# Reading a nanobody interface on an SCP2 domain

The surface covered here is a greasy stretch of helix that runs into a loop, with a strand and a second helix beside it. Acidic and polar residues sit around its rim. It belongs to the SCP2 domain-containing protein from unclassified Streptomyces, and the binder is a nanobody. The structures and the binding outcomes below were all computed, and none of them has been tested at the bench.

Target sequence: MRLLSEEWLAERLRLGSALPVVPGATAVVQHEVHGDAGPARYFDDIREGRLTDSRLGVHPTPHAVIRYQRSVELAMLCGEIDAVSGVISGRITVEGDLNRLLPLVSVLQTPAAIEVLRQLNAVTSD

Starting binder sequence: QVQLQESGGGLVQAGGSLRLSCAASGRTSGLLIMGWFRQAPGKEREFVTAILMADGTTNYADSVKGRFTISRDNAKNTAYLQMNSLKPEDTAVYYCAGLFLNPADPRKFARYWGQGTQVTVSS

Computed backbone of the complex, before any changes:
């Protein structure tokens, strides 16, 4: 599946919808991914630790926006970068309701979430 | 307005240990994450480890996992890096980083760097 395609997002949603419930981990996160062809935009609707919607485009009322280069998306898939290392290094920039984002960091560190990234990486082509 | 001061660097033989400290001072309210990066001569600065100050969640680069341990003391706004089983390839300047709520815009982060401390591991 091509990175950031509709097919890729559908598979990402399928995998992320099966994550364990984490109470309070609820946010709409807008992604802005910069590459050679300009920014690709998609959003995640996350409810209690599970991905309930994720599509190309701009959500009208996101809680937060995260911005990074296309190379960072690939590095996250293969485990070279995670959310914490990306933010503190400045490779991921964040703007929005930071209180909504912090529980999501904990979700992303779980073995289940790491396995989602590994499975998605195995089917991703750039 | 925020200063990060590293300490604890030095010369050590391979297989040895060192403990680094990084203390945040000045306007330290809104401290969220502390971490360590390193830069060897002729290489880019690379991530080593970080800790979330609120709950102690930690992250490690693969090259140091199992050998390095990060911890924090919230009362002192300080992070510690215990480096065990040191190898010559760990030789670098180690930089502390701190991620804070931006006081001018609390919807963003502000990032600060320490001056760096030299770690040299001899064979």
């Amino acid at each position: 599946m091509r990175l950031l395609s509709e097919e890729w997002l559908a598979e990402r949603l399928r995998l992320g919808s099966a994550l364990p419930v984490v109470p309070g981990a609820t946010a709409v996160v807008q992604h802005e991914v910069h590459g050679d062809a300009g920014p690709a935009r998609y959003f995640d609707d996350i409810r209690e630790g599970r991905l309930t919607d994720s599509r190309l485009g701009v959500h009208p009322t996101p809680h937060a926006v995260i911005r990074y280069q296309r190379s960072v998306e690939l590095a996250m898939l293969c485990g070279e970068i995670d959310a914490v290392s990306g933010v503190i290094s400045g490779r991921i920039t964040v703007e929005g309701d930071l209180n909504r984002l912090l529980p999501l960091v904990s979700v992303l560190q779980t073995p289940a979430a790491i396995e989602v990234l590994r499975q998605l990486n195995a089917v991703t082509s750039d | 307005q925020v200063q990060l001061q590293e300490s604890g660097g030095g010369l050590v033989q391979a297989g040895g240990s060192l403990r680094l400290s990084c203390a945040a001072s000045g306007r330290t309210s809104g401290l969220l994450i502390m971490g360590w990066f390193r830069q060897a001569p002729g290489k880019e600065r690379e991530f080593v480890t970080a800790i979330l100050m609120a709950d102690g969640t930690t992250n490690y680069a693969d090259s140091v996992k199992g050998r390095f341990t990060i911890s924090r003391d919230n009362a002192k706004n300080t992070a510690y890096l215990q480096m065990n089983s040191l190898k010559p390839e760990d030789t670098a300047v180690y930089y502390c980083a701190g991620l804070f709520l931006n006081p001018a815009d609390p919807r963003k982060f502000a990032r600060y760097w320490g001056q760096g401390t030299q770690v040299t591991v001899s064979s």

Residues are numbered sequentially along each chain. On the target, V84, V87 and I88 formed the greasy helical stretch, with S89 at its end and G90 just beyond. V94 and E95 lay on the strand, G96 led away from it, and L98, L102, V105 and Q109 belonged to the second helix.

In the starting model, the binder's I33, F37, F47 and A97 gathered around I88. L52 and N59 reached V84, and N59 also hydrogen-bonded to D82 and Q109. The long CDR3 loop covered V87 through L98. Each trial made one change to the best design so far, and the change was kept only if binding was predicted to improve.

## CDR3 and CDR1 around V94 and I88

The first trial was F109Y, in CDR3. F109 of the binder packed against the target's V87, V94 and L98. With F109Y, the predicted affinity of the binder for the target stayed about where it was, so F109 was kept. The modelled tyrosine still packed on V94 and L98 and hydrogen-bonded to the backbone of V94, but it no longer touched V87. The new polar contact may have been offset by the lost greasy one.

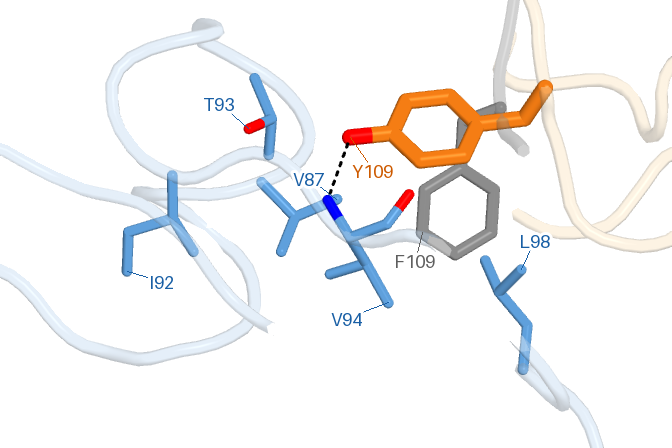
F109Y beside target residues V87, V94 and L98, with the old side chain in gray, the new one in orange and the target in blue. Each close-up shows one of several predicted models, with close polar atoms joined by dashes; the description keeps to bonds found in a majority of the models.

Next came A97V, at the base of CDR3, where the small A97 rested on the target's I88. Here is the call for A97V: predicted binding was flat, and the alanine stayed. V97 kept the contact with I88. Elsewhere, the binder's T57 gained a hydrogen bond to S106 while I33 lost its packing on I88. Such small, opposing shifts are consistent with little net effect.

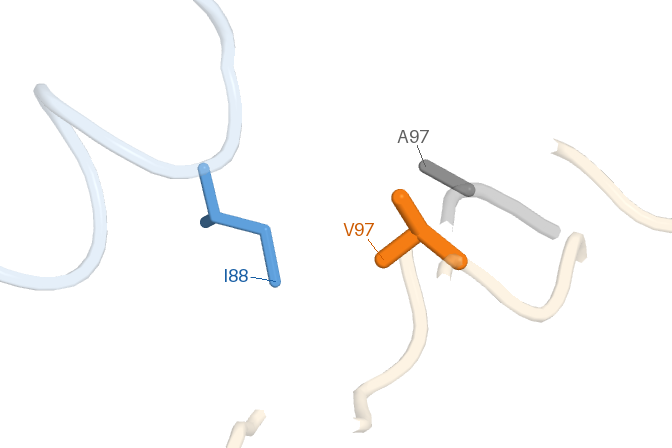
A97V next to the target's I88.

The third trial was S29F, in CDR1. S29 had no steady contact with the target. For binding to the target, S29F was predicted to be inconsequential, and the best design so far did not change. F29 found no steady contact either. A large aromatic ring probably adds little where there is no target surface for it to cover.

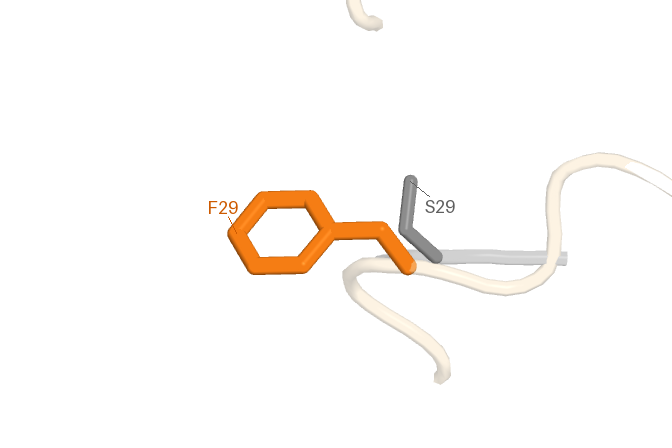
S29F in CDR1, with no target residue close enough to be drawn.

## The helix end at S89 and the rim at Q109

R111L came next, near the end of CDR3. The side chain of R111 hydrogen-bonded to the target's backbone at S89. R111L was expected to weaken the complex with the target severely, and R111 was retained. The model did not settle on a trustworthy placement for this variant, so its new contacts cannot be described. One likely reason for the drop is that leucine cannot form the hydrogen bond that arginine made.

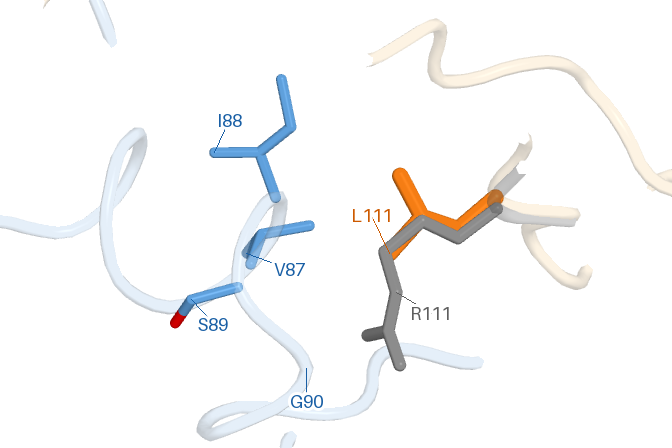
R111L near target residues V87, I88, S89 and G90.

T57V followed, in CDR2, where T57 packed on the target's Q109. With T57V, the affinity of the binder for the target was predicted to hold steady, and the threonine stayed. V57 packed on Q109 just as before. The two side chains are similar in size, which may be why the swap mattered so little.

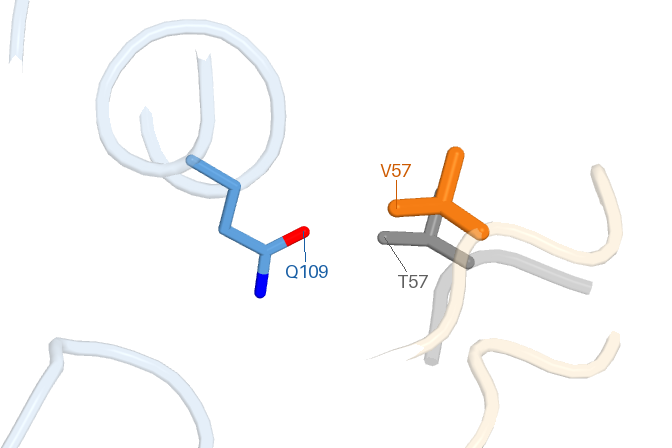
T57V against the target's Q109.

## The charged edge at E95

R107L changed a busy CDR3 position. R107 formed a salt bridge with the target's E95, packed on E95 and G96, and shared a backbone-to-backbone hydrogen bond with G96. Here is the call for R107L: predicted binding was down, so R107 stayed. L107 kept the backbone hydrogen bond and the packing on G96, but the salt bridge and the packing on E95 were gone. Losing a positive charge beside an acidic residue is the probable cost.

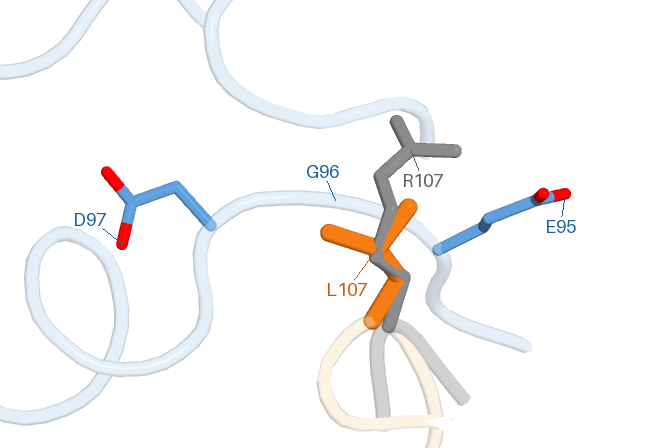
R107L near target residues E95, G96 and D97.

D105G came next, close by in the same loop. D105 placed a negative charge near the target's E95, which is also negative. For binding to the target, D105G was predicted to be harmful, and the aspartate was kept. G105 had no steady contact, while the side chain of R107 gained a hydrogen bond to the backbone of G96. Removing a like charge would be expected to help, so the contacts do not explain this result. The extra flexibility that glycine gives a loop is one possibility.

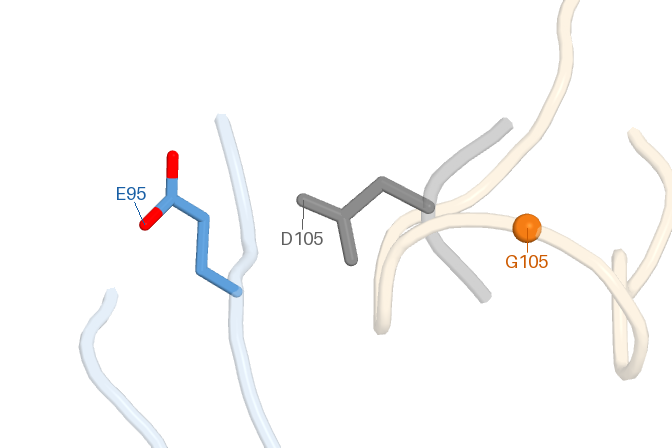
D105G near the target's E95.

P106M changed the residue between those two. P106 only grazed the target's L98. P106M was expected to leave the complex with the target essentially unchanged, and the proline remained. M106 made similarly light contact with G96 and L98. A longer side chain that gains no firm contact has little to offer, which may be all there is to this result.

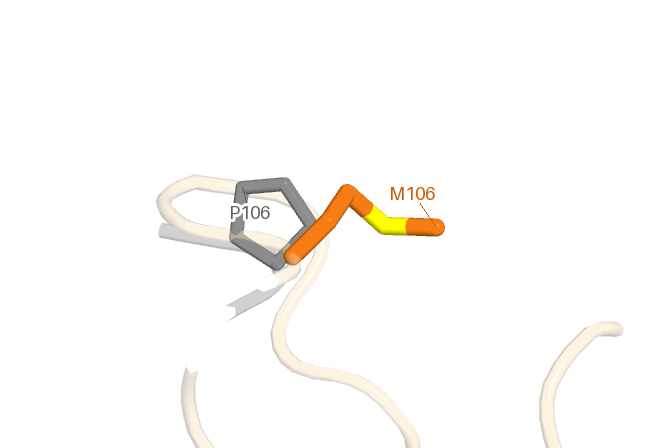
P106M in CDR3, with no target residue close enough to be drawn.

## From V84 and I88 across to L98

I33Q moved to CDR1, where I33 packed on the target's V84 and I88. With I33Q, the predicted affinity of the binder for the target fell sharply, and the isoleucine was kept. No dependable pose emerged, so what Q33 would touch is unknown. The likely problem is a polar side chain facing two greasy ones.

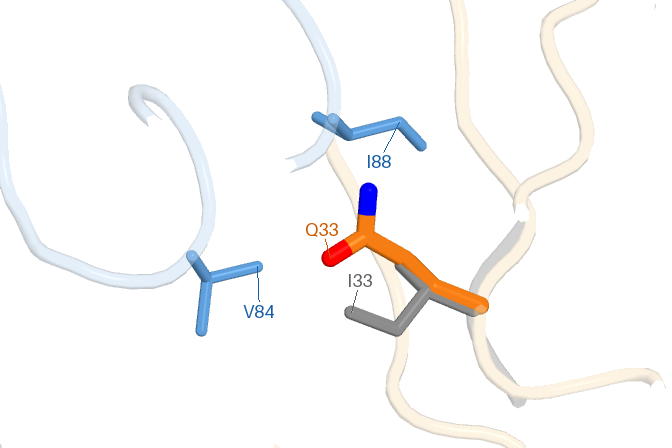
I33Q laid onto the earlier design's pose, near target residues V84 and I88.

L101Q was tried next, in CDR3, where L101 packed on the target's L98. Here is the call for L101Q: predicted binding was up, and the change was carried forward, making this variant the best design so far. Q101 itself made only slight contact with L98. Around it, the binder's L32 now packed on L98 and L99 on V87, while L52 lost V84 and F109 lost V87. The gain may therefore come from neighboring residues resettling rather than from the glutamine's own contact.

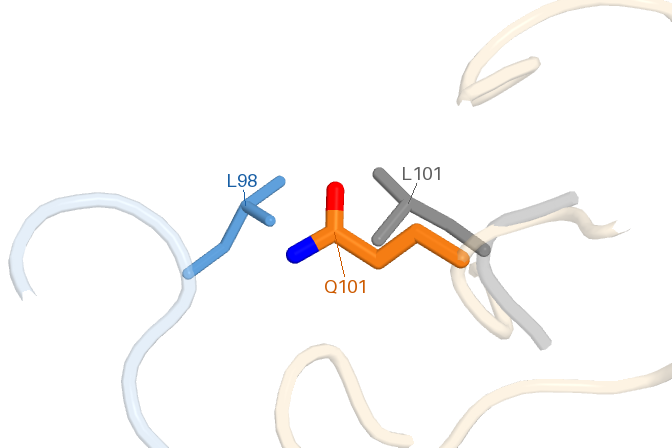
L101Q beside the target's L98.

I33S returned to CDR1, now with Q101 in place. I33 still packed on the target's V84 and I88. For binding to the target, I33S was predicted to be very harmful, and I33 stayed. Again the model gave no reliable placement. Serine is both smaller and more polar than isoleucine, so it probably leaves this greasy surface poorly covered.

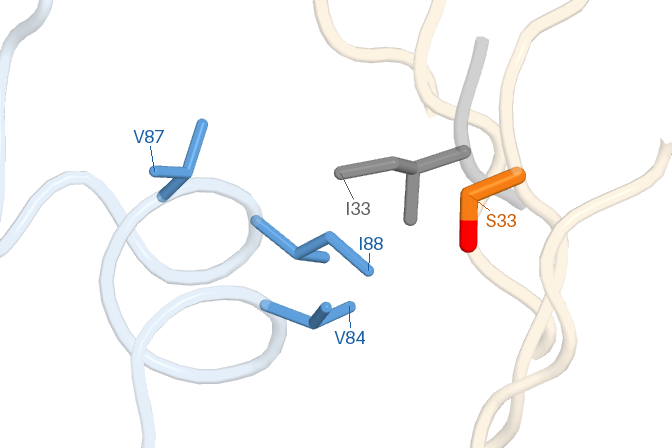
I33S near target residues V84, V87 and I88.

## The G96 turn and the V94 strand

R107A tested the arginine position in the Q101 design. Here R107 packed on the target's G96 and kept the backbone-to-backbone hydrogen bond with it, but no salt bridge to E95 was modelled. R107A was expected to weaken the complex with the target, and it was not adopted. A107 kept both contacts with G96, and the binder's D105 now lay near E95, like charge facing like. The loss of positive charge close to acidic E95 again offers a plausible reason, though the contacts alone do not prove it.

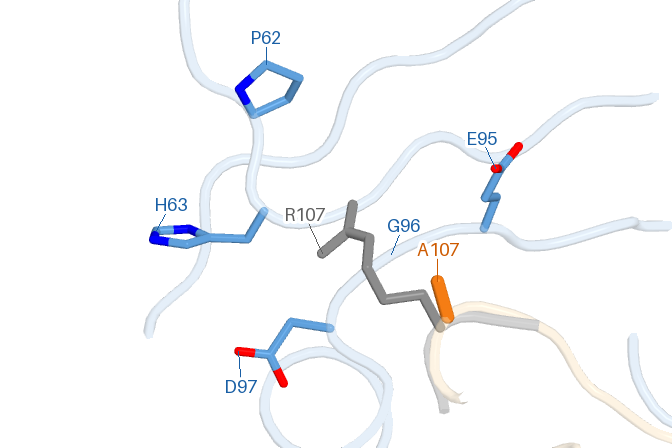
R107A near target residues H63, E95, G96 and D97.

F109Y was then tried again, this time alongside Q101. F109 packed on the target's V94 and L98. With F109Y, the predicted affinity of the binder for the target rose, and the tyrosine was carried forward into a new best design so far. Y109 kept its packing on V94 and L98, and its side chain hydrogen-bonded to the backbone of G96 and L98. R111 also packed on S89, while I33 lost V84, T57 lost Q109 and L99 lost V87. The likely benefit is an aromatic ring that keeps its greasy contacts and adds polar ones.

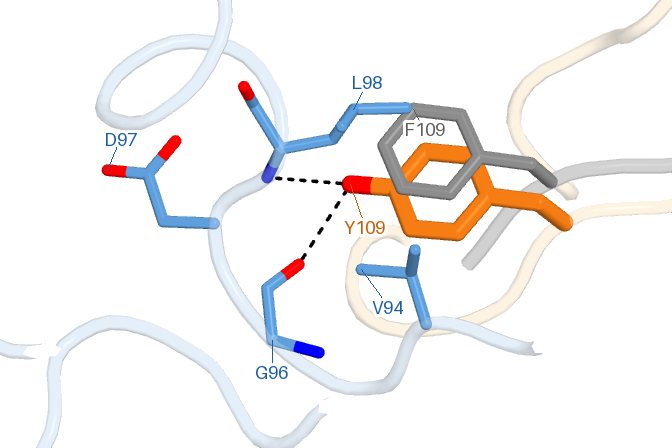
F109Y near target residues V94, G96, D97 and L98.

## S89, G90 and the floor beneath I88

R111W revisited the end of CDR3, where R111 now packed on the target's S89 and G90. Here is the call for R111W: predicted binding was far down, and the arginine stayed. No believable pose was found, so the tryptophan's contacts are unknown. Like leucine before it, tryptophan lacks arginine's positive charge, which may be part of what this spot needs.

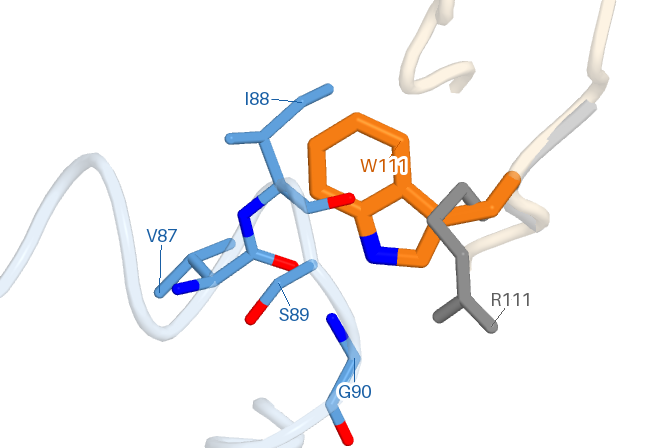
R111W laid onto the earlier design's pose, near target residues V87, I88, S89 and G90.

A50E changed a small residue at the start of CDR2, where A50 lightly touched the target's V84 and I88. For binding to the target, A50E was predicted to be severely harmful, and A50 was kept. Once more, the pose was too uncertain to read. A bulky, negatively charged side chain is probably a poor neighbor for two greasy residues.

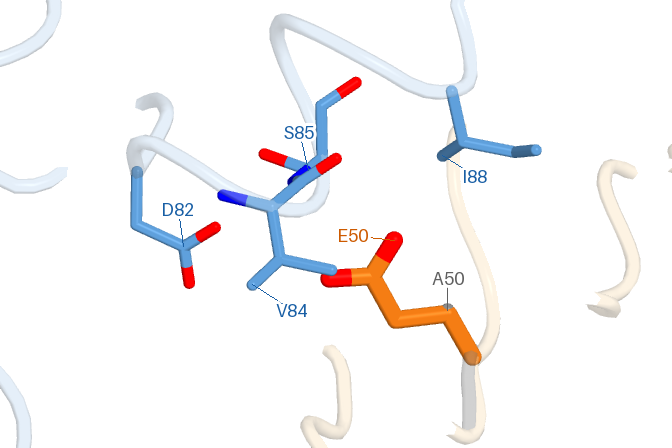
A50E laid onto the earlier design's pose, near target residues D82, V84, S85 and I88.

The best design overall was therefore the one carrying L101Q and F109Y together, and its binding was predicted to be far stronger than that of the starting design.

Final binder sequence: QVQLQESGGGLVQAGGSLRLSCAASGRTSGLLIMGWFRQAPGKEREFVTAILMADGTTNYADSVKGRFTISRDNAKNTAYLQMNSLKPEDTAVYYCAGLFQNPADPRKYARYWGQGTQVTVSS

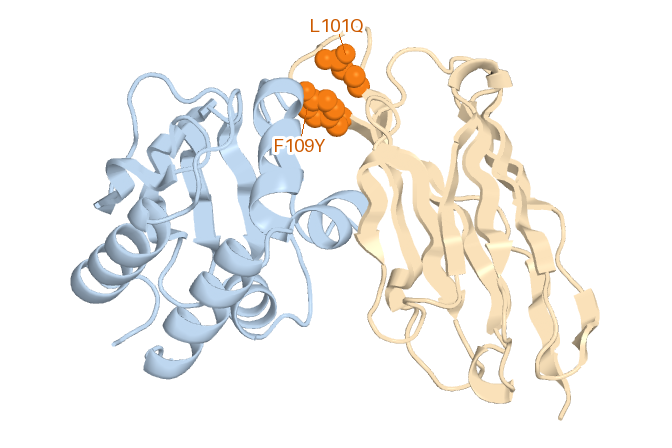
The whole final complex, with the target in pale blue, the binder in pale orange and the side chains that differ from the start as orange spheres.

## What this target wants from a binder

The predictions favor a greasy center. Position 33 should carry a hydrophobic side chain against I88, since glutamine and serine there were both predicted to be very damaging. Position 50 seems to need something small and uncharged. F37, F47, L52 and A97 also cover this region in the final model. Of these only A97 was varied, and it tolerated valine.

Arginine is favored at position 111, by S89 and G90, where neither leucine nor tryptophan could replace it. It is also favored at 107, near E95 and G96, where both leucine and alanine were predicted to be worse. Aspartate is best left at 105, although the reason is unclear.

At 109, an aromatic ring suits V94 and L98. Tyrosine's added hydrogen bonds were predicted to help only once glutamine was at 101, so its value depends on the surroundings. Glutamine at 101 was favored in its single trial, perhaps through its neighbors.

Positions 29, 57 and 106 looked tolerant of the one change tried at each, so they offer little leverage on this evidence. The main things to avoid are polar or charged side chains against V84 and I88, and the loss of either arginine.